Side-chain changes in an antibody Fv against a bacterial virulence factor domain protein

The target was a bacterial virulence factor domain-containing protein, or possibly one domain of it. Its site consisted mainly of beta strands rich in charged and polar side chains, bordered by helices.

Target sequence: MKLTSIYWRDIPAQVVGKQGRQRCKQELEPRFQQAIDRAAMRAGRGSSAAYLEDWRRETELLEGDLEQLVRERARALERRFPPAELERVVKAGGRAGASAR

Starting antibody Fv: VH: EVQLVESGGGLVQPGGSLRLSCAASGFTFSSSYMNWVRQAPGKGLEWVGEIKNKYDLYTTHYAESVKGRFTISRDDSKNSLYLQMNSLKTEDTAVYYCAREPDTNGIVVREDDYDAPWGQGTTVTVSS VL: DIVMTQTPLSLSVTPGQPASISCKSSQSLLGPDGYYYLNWVLQKPGQSPQRLIYEASNRDSGVPDRFSGSGSGTDFTLKISRVEAEDVGVYYCMQSVLLRTFGQGTKLEIK

The two are predicted to dock like this:
């Protein structure tokens, strides 16, 4: 199966899995889309075109249960971005390596 | 058999109110997202709004032309979708369709359960 | 709002000949997951709309293989390799990347 993690810049948003004719997607908690919206505004990327340009994807090939792998990855991503870390990335315009200072 | 059936259309005066219903069968309604789409006489299709499922907290979105006047709701125990239309204008005259969006958060979707049916429509006429 | 522009608005085709409908969007329809959220919908005379194509190129169940969708970015095309009498109606493109917006429709008629 293919497991795709989806980010706006460096902020995770959702996980999508595909296995044959099946697909499953799991959006992360609402705080992540809220963070993306704020980061896009701070970065001057709030127009529809600019916003859509900054999506990126990381795909890997795995074996296992489609729904379980999608949900587990989504929760793992959520755990990597506790509220304080997510706020720092928002203030940096969505770039994890950029200083929020 | 997958089916969507709208009802509740009729004639109403400007400023009036009307409530449309959409009865669903033959698919898992409670996990689906649902849409309302309308078509004015002799015109094209216009999206009205959406409502998500319980797991997405029944979040709704509306076209700007109806925001603040229309409210979408659902009752999963009755497999029913509703459109409450208030402060109706002559520009709201149309056939109103309900439509399923199968691609939802957290649910495994198979190709044979990826159907996006539309109902037959119900006519709303807003006229003096 | 994302504006969807269809051309032509009307098309008259001899049975058995190909037909092509263009749909252009005011901005990219590339979704966060890497799919293009462009749909094609057909409304036959006196009938409700039905979806034909989703994600730019995937046919819905029961849609004949003479229908094909293609495109990327802001430019999309619906092709019918050999038009049949049952294909008459109004064809709409619809984006679903940012809410939903329909094109104006293209009326397909048989000569």
């Amino acid at each position: 199966m293919k497991l795709t993690s989806i980010y706006w810049r460096d902020i995770p948003a959702q996980v999508v899995g595909k296995q044959g004719r099946q697909r499953c997607k799991q959006e992360l908690e609402p705080r992540f889309q809220q963070a993306i919206d704020r980061a896009a505004m701070r970065a001057g990327r709030g127009s529809s075109a600019a916003y859509l340009e900054d999506w990126r994807r990381e795909t890997e090939l795995l074996e296992g249960d489609l729904e379980q792998l999608v949900r587990e990855r989504a929760r793992a991503l959520e755990r990597r971005f506790p509220p304080a870390e997510l706020e720092r990335v928002v203030k940096a315009g969505g770039r994890a390596g950029a200083s929020a200072r | 058999e997958v089916q969507l059936v709208e009802s509740g259309g009729g004639l109403v005066q400007p400023g009036g109110s009307l409530r449309l219903s959409c009865a669903a069968s033959g698919f898992t309604f409670s996990s689906s997202y649902m849409n309302w789409v309308r078509q004015a006489p002799g015109k094209g299709l216009e999206w009205v709004g959406e409502i998500k499922n319980k797991y997405d907290l029944y979040t709704t979105h509306y076209a700007e032309s109806v925001k603040g006047r229309f409210t979408i709701s659902r009752d999963d125990s009755k497999n029913s979708l509703y459109l409450q239309m208030n402060s109706l204008k002559t520009e709201d005259t149309a056939v109103y369709y309900c439509a399923r969006e199968p691609d939802t958060n957290g649910i495994v979707v198979r190709e044979d359960d990826y159907d996006a049916p539309w109902g037959q429509g119900t006519t709303v006429t807003v006229s003096s | 709002d994302i504006v969807m522009t269809q051309t032509p608005l009307s098309l008259s085709v001899t049975p058995g000949q190909p037909a092509s409908i263009s749909c252009k969007s005011s901005q990219s329809l590339l979704g966060p997951d890497g799919y293009y959220y462009l749909n094609w919908v057909l409304q036959k005379p006196g009938q409700s709309p039905q979806r034909l194509i989703y994600e730019a190129s995937n046919r819905d169940s029961g849609v004949p293989d003479r229908f094909s969708g293609s495109g990327s970015g802001t430019d999309f095309t619906l092709k019918i390799s050999r038009v049949e009498a049952e294909d008459v109606g109004v064809y709409y493109c619809m984006q679903s990347v940012l809410l939903r917006t329909f094109g104006q429709g293209t009326k397909l008629e048989i000569k």

All structures and all gains or losses in binding described here were computed, and none was checked by experiment. Residues are numbered sequentially along each chain, without an antibody numbering scheme. Antibody residues are marked heavy or light, and unmarked residues belong to the target.

In the starting model, which served as the first baseline, CDR-H3 ran alongside a target strand. Heavy Gly106, heavy Val109 and heavy Glu111 made backbone hydrogen bonds with Lys25, Arg23 and Arg21, respectively. The same basic residues formed salt bridges with heavy Asp103, light Glu55 and heavy Glu111, while CDR-L1 reached Lys18, Ser48, Ala49, Trp55 and Arg57.

The first variant combined heavy Asn105Asp, heavy Val108Tyr and heavy Val109Gln, and it ranked worse. Heavy Asn105 had rested against Glu27 and hydrogen-bonded to its backbone, heavy Val108 had nestled among Gln22, Cys24, Leu66 and Glu67, and heavy Val109 had paired with Arg23. The variant could not be placed reliably on the target. An acid beside Glu27 or a large ring in place of valine could each have been unfavorable, but their effects were not separable.

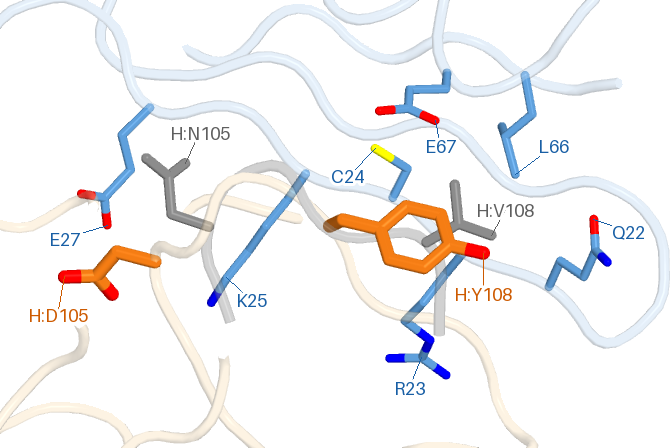
Heavy Val108Tyr and heavy Asn105Asp are laid onto the baseline pose near Gln22, Cys24, Glu27 and Leu66, with old side chains gray, new ones orange and target residues blue. Dashes in these pictures mark polar contacts in a single prediction; the discussion ignores those that don't recur across predictions.

Heavy Ile107Trp also ranked worse than the baseline. The isoleucine had only grazed Arg23, Cys24 and Lys25, and the tryptophan gave no dependable model of the complex. With so little contact to lose, the cost may have come from fitting a bulky ring into the loop.

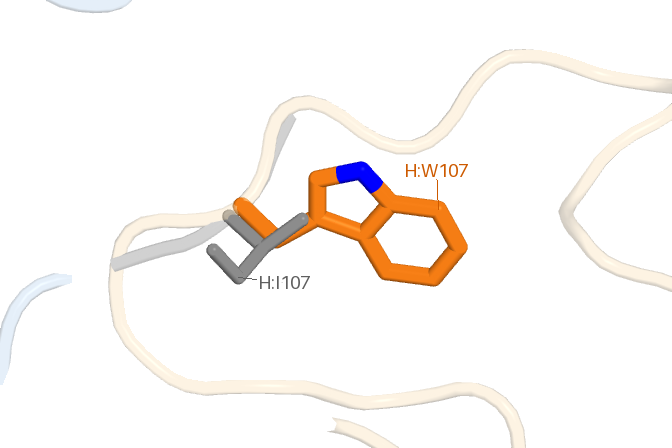
Heavy Ile107Trp is shown with no target residue near enough to be drawn.

With heavy Val108Lys, the design ranked worse, and its position on the target was uncertain. Valine is compact and favors an extended backbone, which plausibly suited its place against Cys24 and Leu66. A long, charged lysine probably fitted that partly nonpolar patch poorly, despite the nearby Glu67.

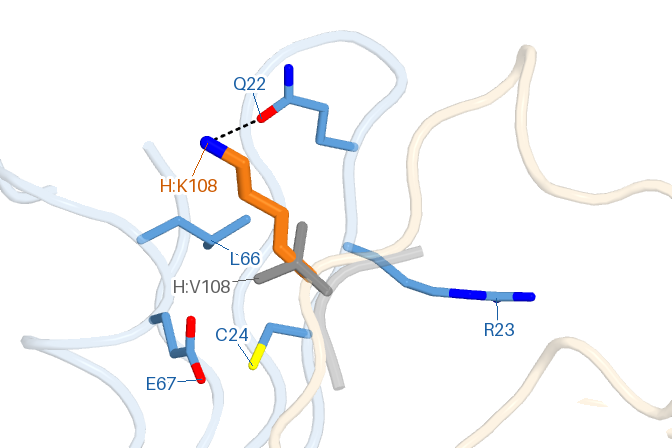
Heavy Val108Lys is shown among Gln22, Arg23, Cys24, Leu66 and Glu67.

Heavy Ile107Gln together with heavy Arg110Ser ranked better and became the baseline. The glutamine stayed at the fringe of the interface, adding only a faint contact with Glu67, and the serine gave up the arginine's packing against Gln22. Elsewhere, heavy Asp112 gained a salt bridge with Arg21, while heavy Val108 lost its packing against Cys24 and light Pro32 its backbone hydrogen bond to Arg57. Removing a positive charge near the basic strand may have helped, although neither change was tested alone.

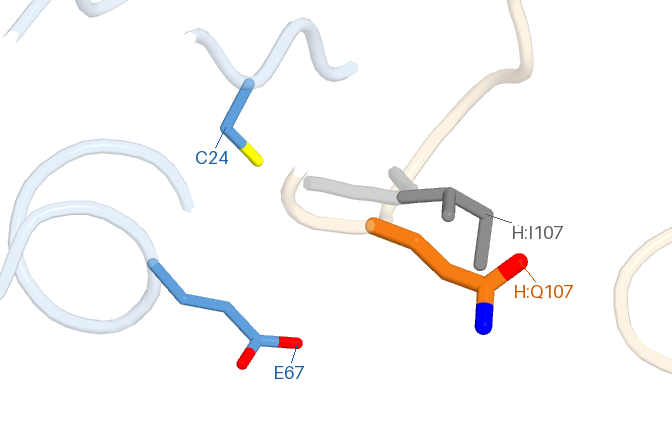
Heavy Ile107Gln is shown beside Cys24 and Glu67.

The next variant, heavy Asn105Met with light Gly34Ser, ranked far worse and yielded no trustworthy pose. Methionine lacks the amide with which heavy Asn105 had bonded to the Glu27 backbone. Light Gly34 had merely brushed Arg57, but glycine can permit loop shapes that other residues resist, so either change could have contributed.

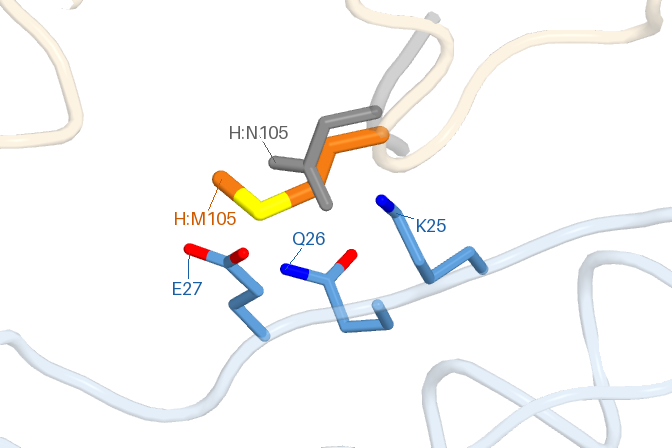
Heavy Asn105Met is shown with Lys25, Gln26 and Glu27.

On its own, heavy Asn105Tyr ranked far worse. No reliable complex emerged, but the single change showed that this position was sensitive. A small amide bonded to the Glu27 backbone was presumably hard to replace with a ring that carries its polar group much farther out.

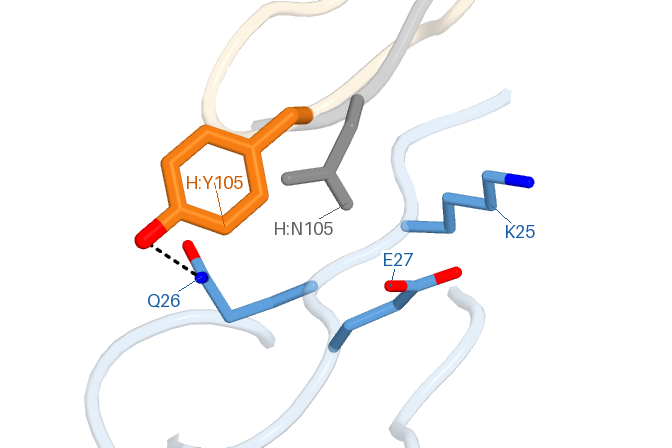
Heavy Asn105Tyr is shown next to Lys25, Gln26 and Glu27.

Heavy Asp112Gly ranked worse. The aspartate had formed a salt bridge with Arg21, whereas the glycine made no lasting contact. A backbone hydrogen bond from heavy Gly106 to Arg71 appeared, but apparently did not make up for the lost charge pair or for any added flexibility in the loop.

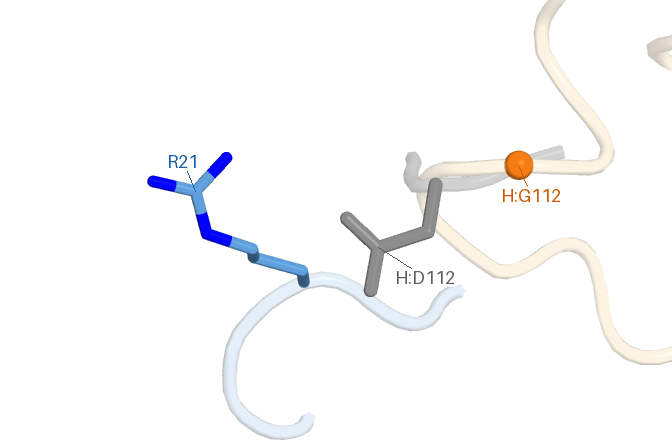
Heavy Asp112Gly is shown with Arg21.

When light Tyr35Arg was paired with light Glu55Ser, the variant ranked far worse. The tyrosine had hydrogen-bonded to Lys18, and the glutamate had formed a salt bridge with Arg23; the new side chains could not be located with confidence. Together the changes removed an acid and added a base opposite a positive surface, although this variant alone could not show which mattered more.

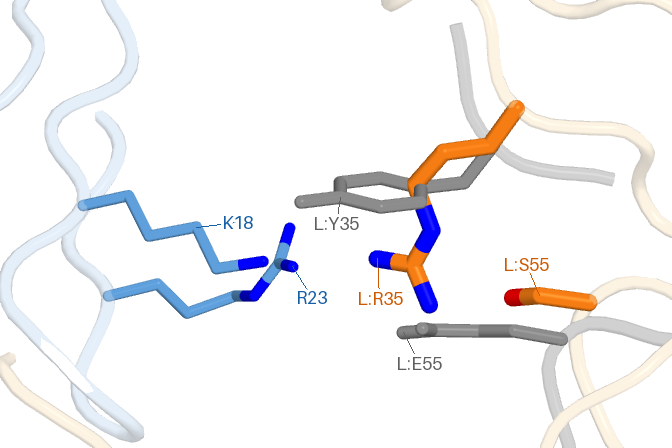
Light Tyr35Arg and light Glu55Ser are shown with Lys18 and Arg23.

A variant carrying heavy Val109Glu, heavy Tyr114Glu and light Gly34Glu likewise ranked far worse. In the baseline, heavy Val109 had paired with the Arg23 backbone, heavy Tyr114 had hydrogen-bonded to the same residue, and light Gly34 had lain at the edge of Arg57. Acids might seem natural partners for these arginines, yet no convincing complex resulted. The glutamates may have disturbed the loops or repelled the antibody's own acidic residues.

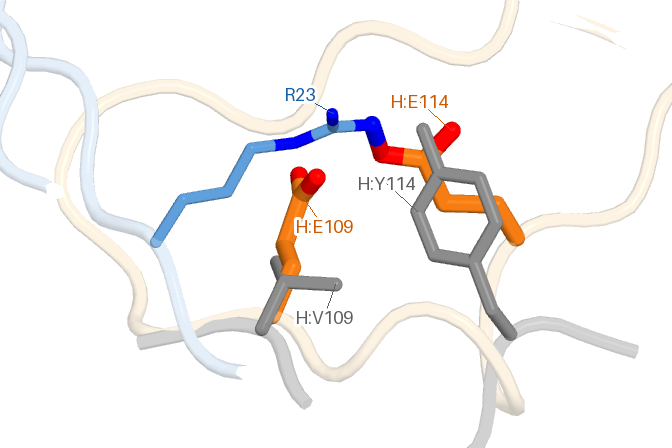
Heavy Val109Glu and heavy Tyr114Glu are shown around Arg23.

The single change heavy Tyr114Gln ranked worse. The hydrogen bond to Arg23 dwindled to a marginal contact, and heavy Glu111 switched its salt bridge from Arg21 to Lys18. Heavy Val108 regained Cys24, and the backbone of light Gly31 bonded to Arg57. The rigid ring probably held a polar group against Arg23 more effectively than a flexible glutamine could.

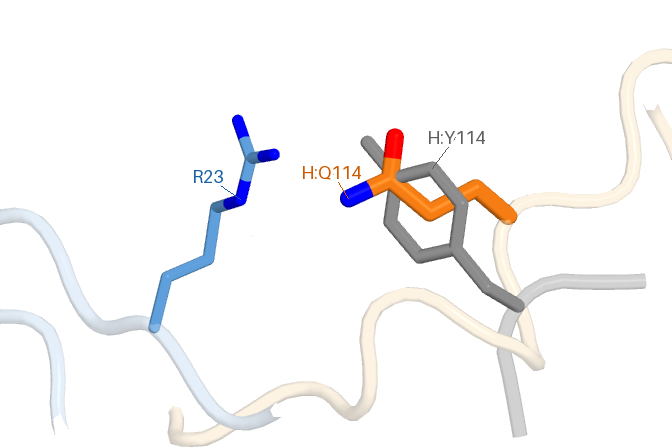
Heavy Tyr114Gln is shown beside Arg23.

Heavy Thr104Ala with light Pro32Ser ranked far worse, leaving the binding geometry unresolved. The threonine had made only slight contact with Lys25, but the proline had lain against Trp55. Proline both stiffens a loop and offers a nonpolar face to aromatic rings, so its loss was a plausible cause, though a role for the threonine could not be excluded.

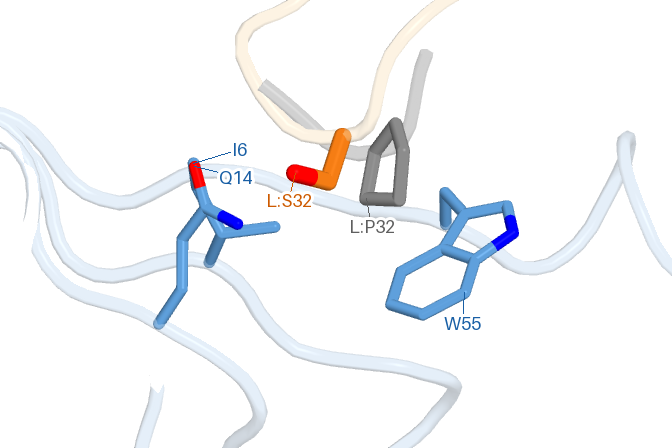
Light Pro32Ser is laid onto the baseline pose near Ile6, Gln14 and Trp55.

Light Tyr35Arg, this time alone, ranked better and was carried forward. The hydrogen bond to Lys18 disappeared, and the arginine sat near the like charges of Arg23 and Lys25, so its own contacts did not explain the gain. Heavy Asp103 did acquire a salt bridge with Arg23, a possible indirect benefit. The result also implicated light Glu55Ser in the earlier paired variant: at least with this arginine present, the glutamate appeared important.

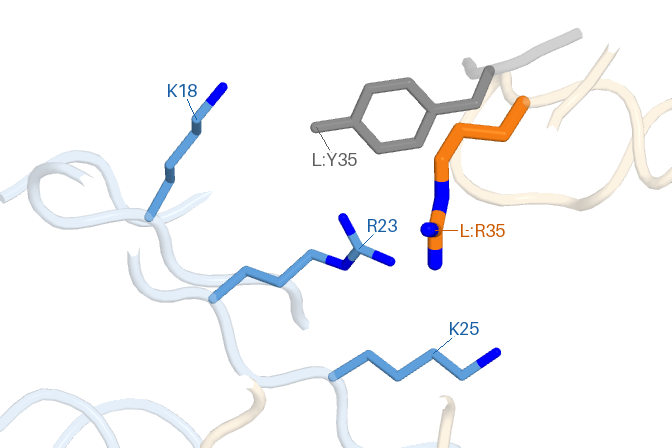
Light Tyr35Arg is shown with Lys18, Arg23 and Lys25.

Against this new baseline, heavy Asn105Trp ranked worse. The tryptophan spread across Gln14, Lys25, Gln26 and Glu27, and light Pro32 recovered its backbone bond to Arg57, but the hydrogen bond to the Glu27 backbone was gone. Broader packing seemed a poor exchange for a well-placed polar contact, consistent with the result for tyrosine here.

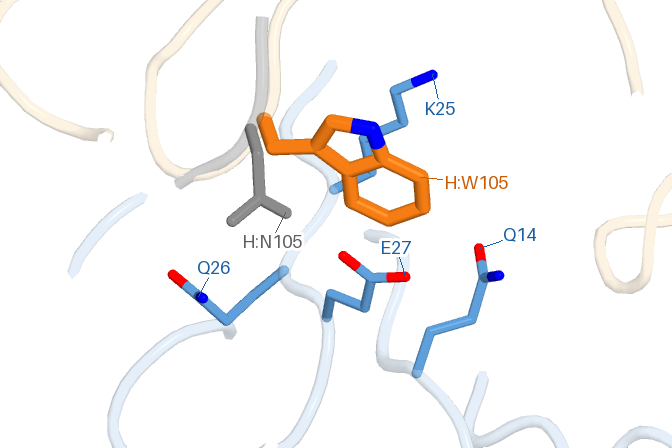
Heavy Asn105Trp is shown with Gln14, Lys25, Gln26 and Glu27.

Introducing light Pro32Tyr and light Asp33Tyr produced a variant that ranked far worse. The proline had leaned on Trp55, while the aspartate had skimmed Ile6, Gln14, Val16, Lys25 and Arg57. Adjacent large rings may have crowded this surface or reshaped CDR-L1, but the modelled complex was too uncertain to tell.

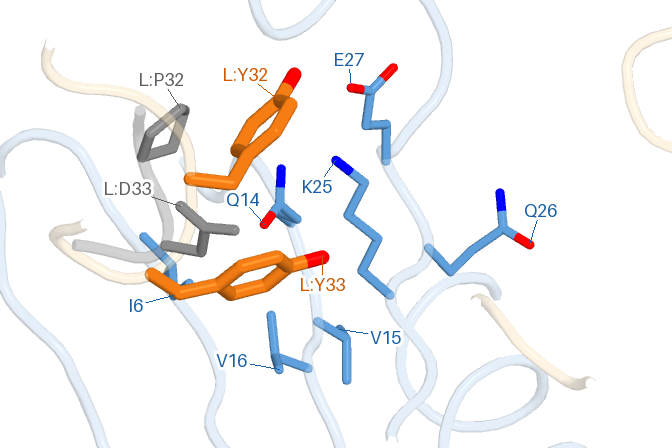
Light Pro32Tyr and light Asp33Tyr are laid onto the baseline pose near Ile6, Gln14, Val16 and Lys25.

Heavy Asn105Asp combined with light Arg35Leu ranked far worse, again without a settled pose. Aspartate resembles asparagine in shape, but its charged side chain cannot donate a hydrogen bond and would be expected to repel Glu27. The leucine, meanwhile, removed the arginine near Arg23 and Lys25 that had improved the ranking. Either change, or both, could have been responsible.

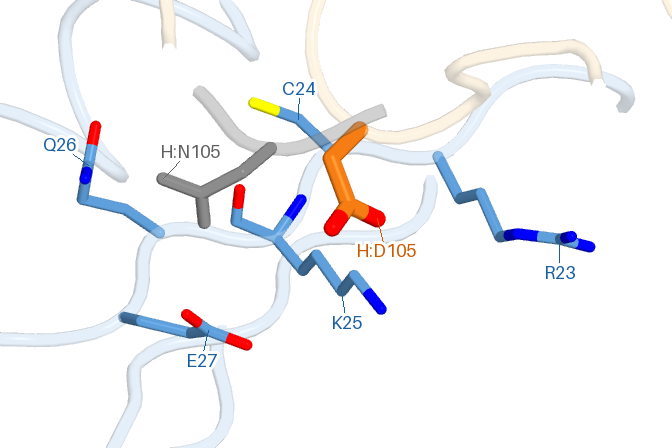
Heavy Asn105Asp is laid onto the baseline pose beside the stretch from Arg23 to Glu27.

A variant with heavy Tyr55Arg, heavy Asp56Lys and heavy Asp112Gly ranked better and was kept. Neither CDR-H2 residue had made a persistent contact in the baseline, and in the starting model heavy Asp56 had sat near the like charge of Glu27. Now heavy Arg55 and heavy Lys56 both formed salt bridges with that glutamate. The glycine again forfeited the bridge to Arg21, and heavy Asp103 and heavy Tyr114 lost their hold on Arg23, while heavy Val108 regained Cys24 and light Pro32 its bond to Arg57. Because heavy Asp112Gly alone had ranked worse on an earlier baseline, the basic pair probably supplied the gain.

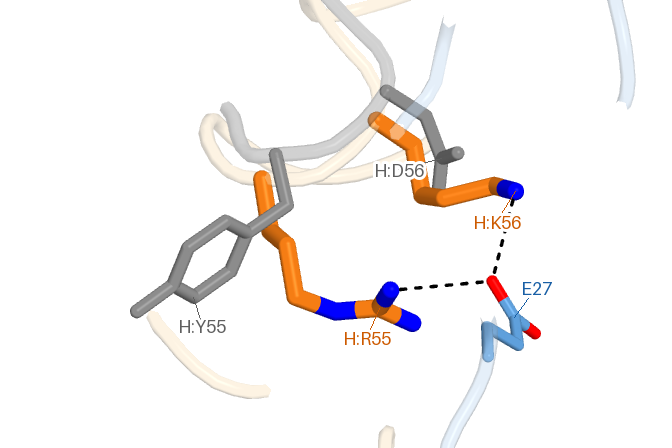
Heavy Tyr55Arg and heavy Asp56Lys are shown with Glu27, with the previous antibody laid onto the new pose.

This variant was the best overall, ranking far better than the start with a confidently predicted interface. It carried Tyr55Arg, Asp56Lys, Ile107Gln, Arg110Ser and Asp112Gly in the heavy chain and Tyr35Arg in the light chain.

Final antibody Fv: VH: EVQLVESGGGLVQPGGSLRLSCAASGFTFSSSYMNWVRQAPGKGLEWVGEIKNKRKLYTTHYAESVKGRFTISRDDSKNSLYLQMNSLKTEDTAVYYCAREPDTNGQVVSEGDYDAPWGQGTTVTVSS VL: DIVMTQTPLSLSVTPGQPASISCKSSQSLLGPDGRYYLNWVLQKPGQSPQRLIYEASNRDSGVPDRFSGSGSGTDFTLKISRVEAEDVGVYYCMQSVLLRTFGQGTKLEIK

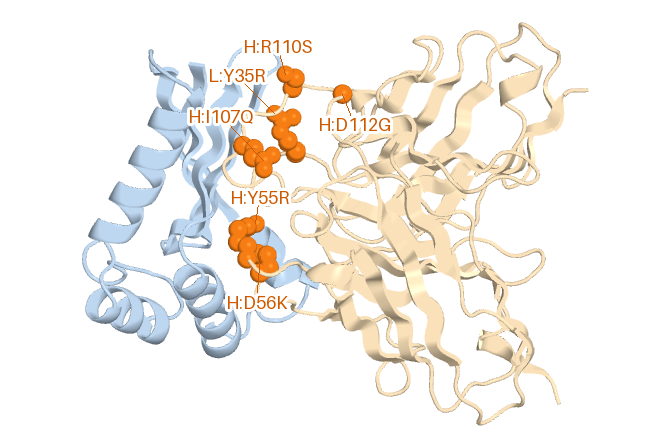
The whole final complex is shown with the target pale blue, the antibody pale orange and the side chains that differ from the start as orange spheres.

For this target, the predictions favored a CDR-H3 whose backbone paired with Lys25, Arg23 and Arg21 through heavy Gly106, heavy Val109 and heavy Glu111. They favored a small amide at heavy 105 for the Glu27 backbone, a compact nonpolar residue at heavy 108 against Cys24 and Leu66, and tyrosine over glutamine at heavy 114. Glutamine at heavy 107 and serine at heavy 110 were preferred as a pair. Light Pro32 against Trp55, with light Gln27 and light Leu98 at Ser48, completed the interface.

Charge was best matched locally, with bases at heavy 55 and heavy 56 for Glu27 and acids at heavy 111 and light 55 for Arg21 and Arg23. Light Arg35 was the exception, favored despite its positive neighbors. The predictions argued against replacing heavy Asn105, placing tryptophan at heavy 107 or lysine at heavy 108, and removing light Glu55. Less certainly, since these changes came only in combination, they also argued against replacing light Pro32 or adding several acids at once opposite the target's arginines.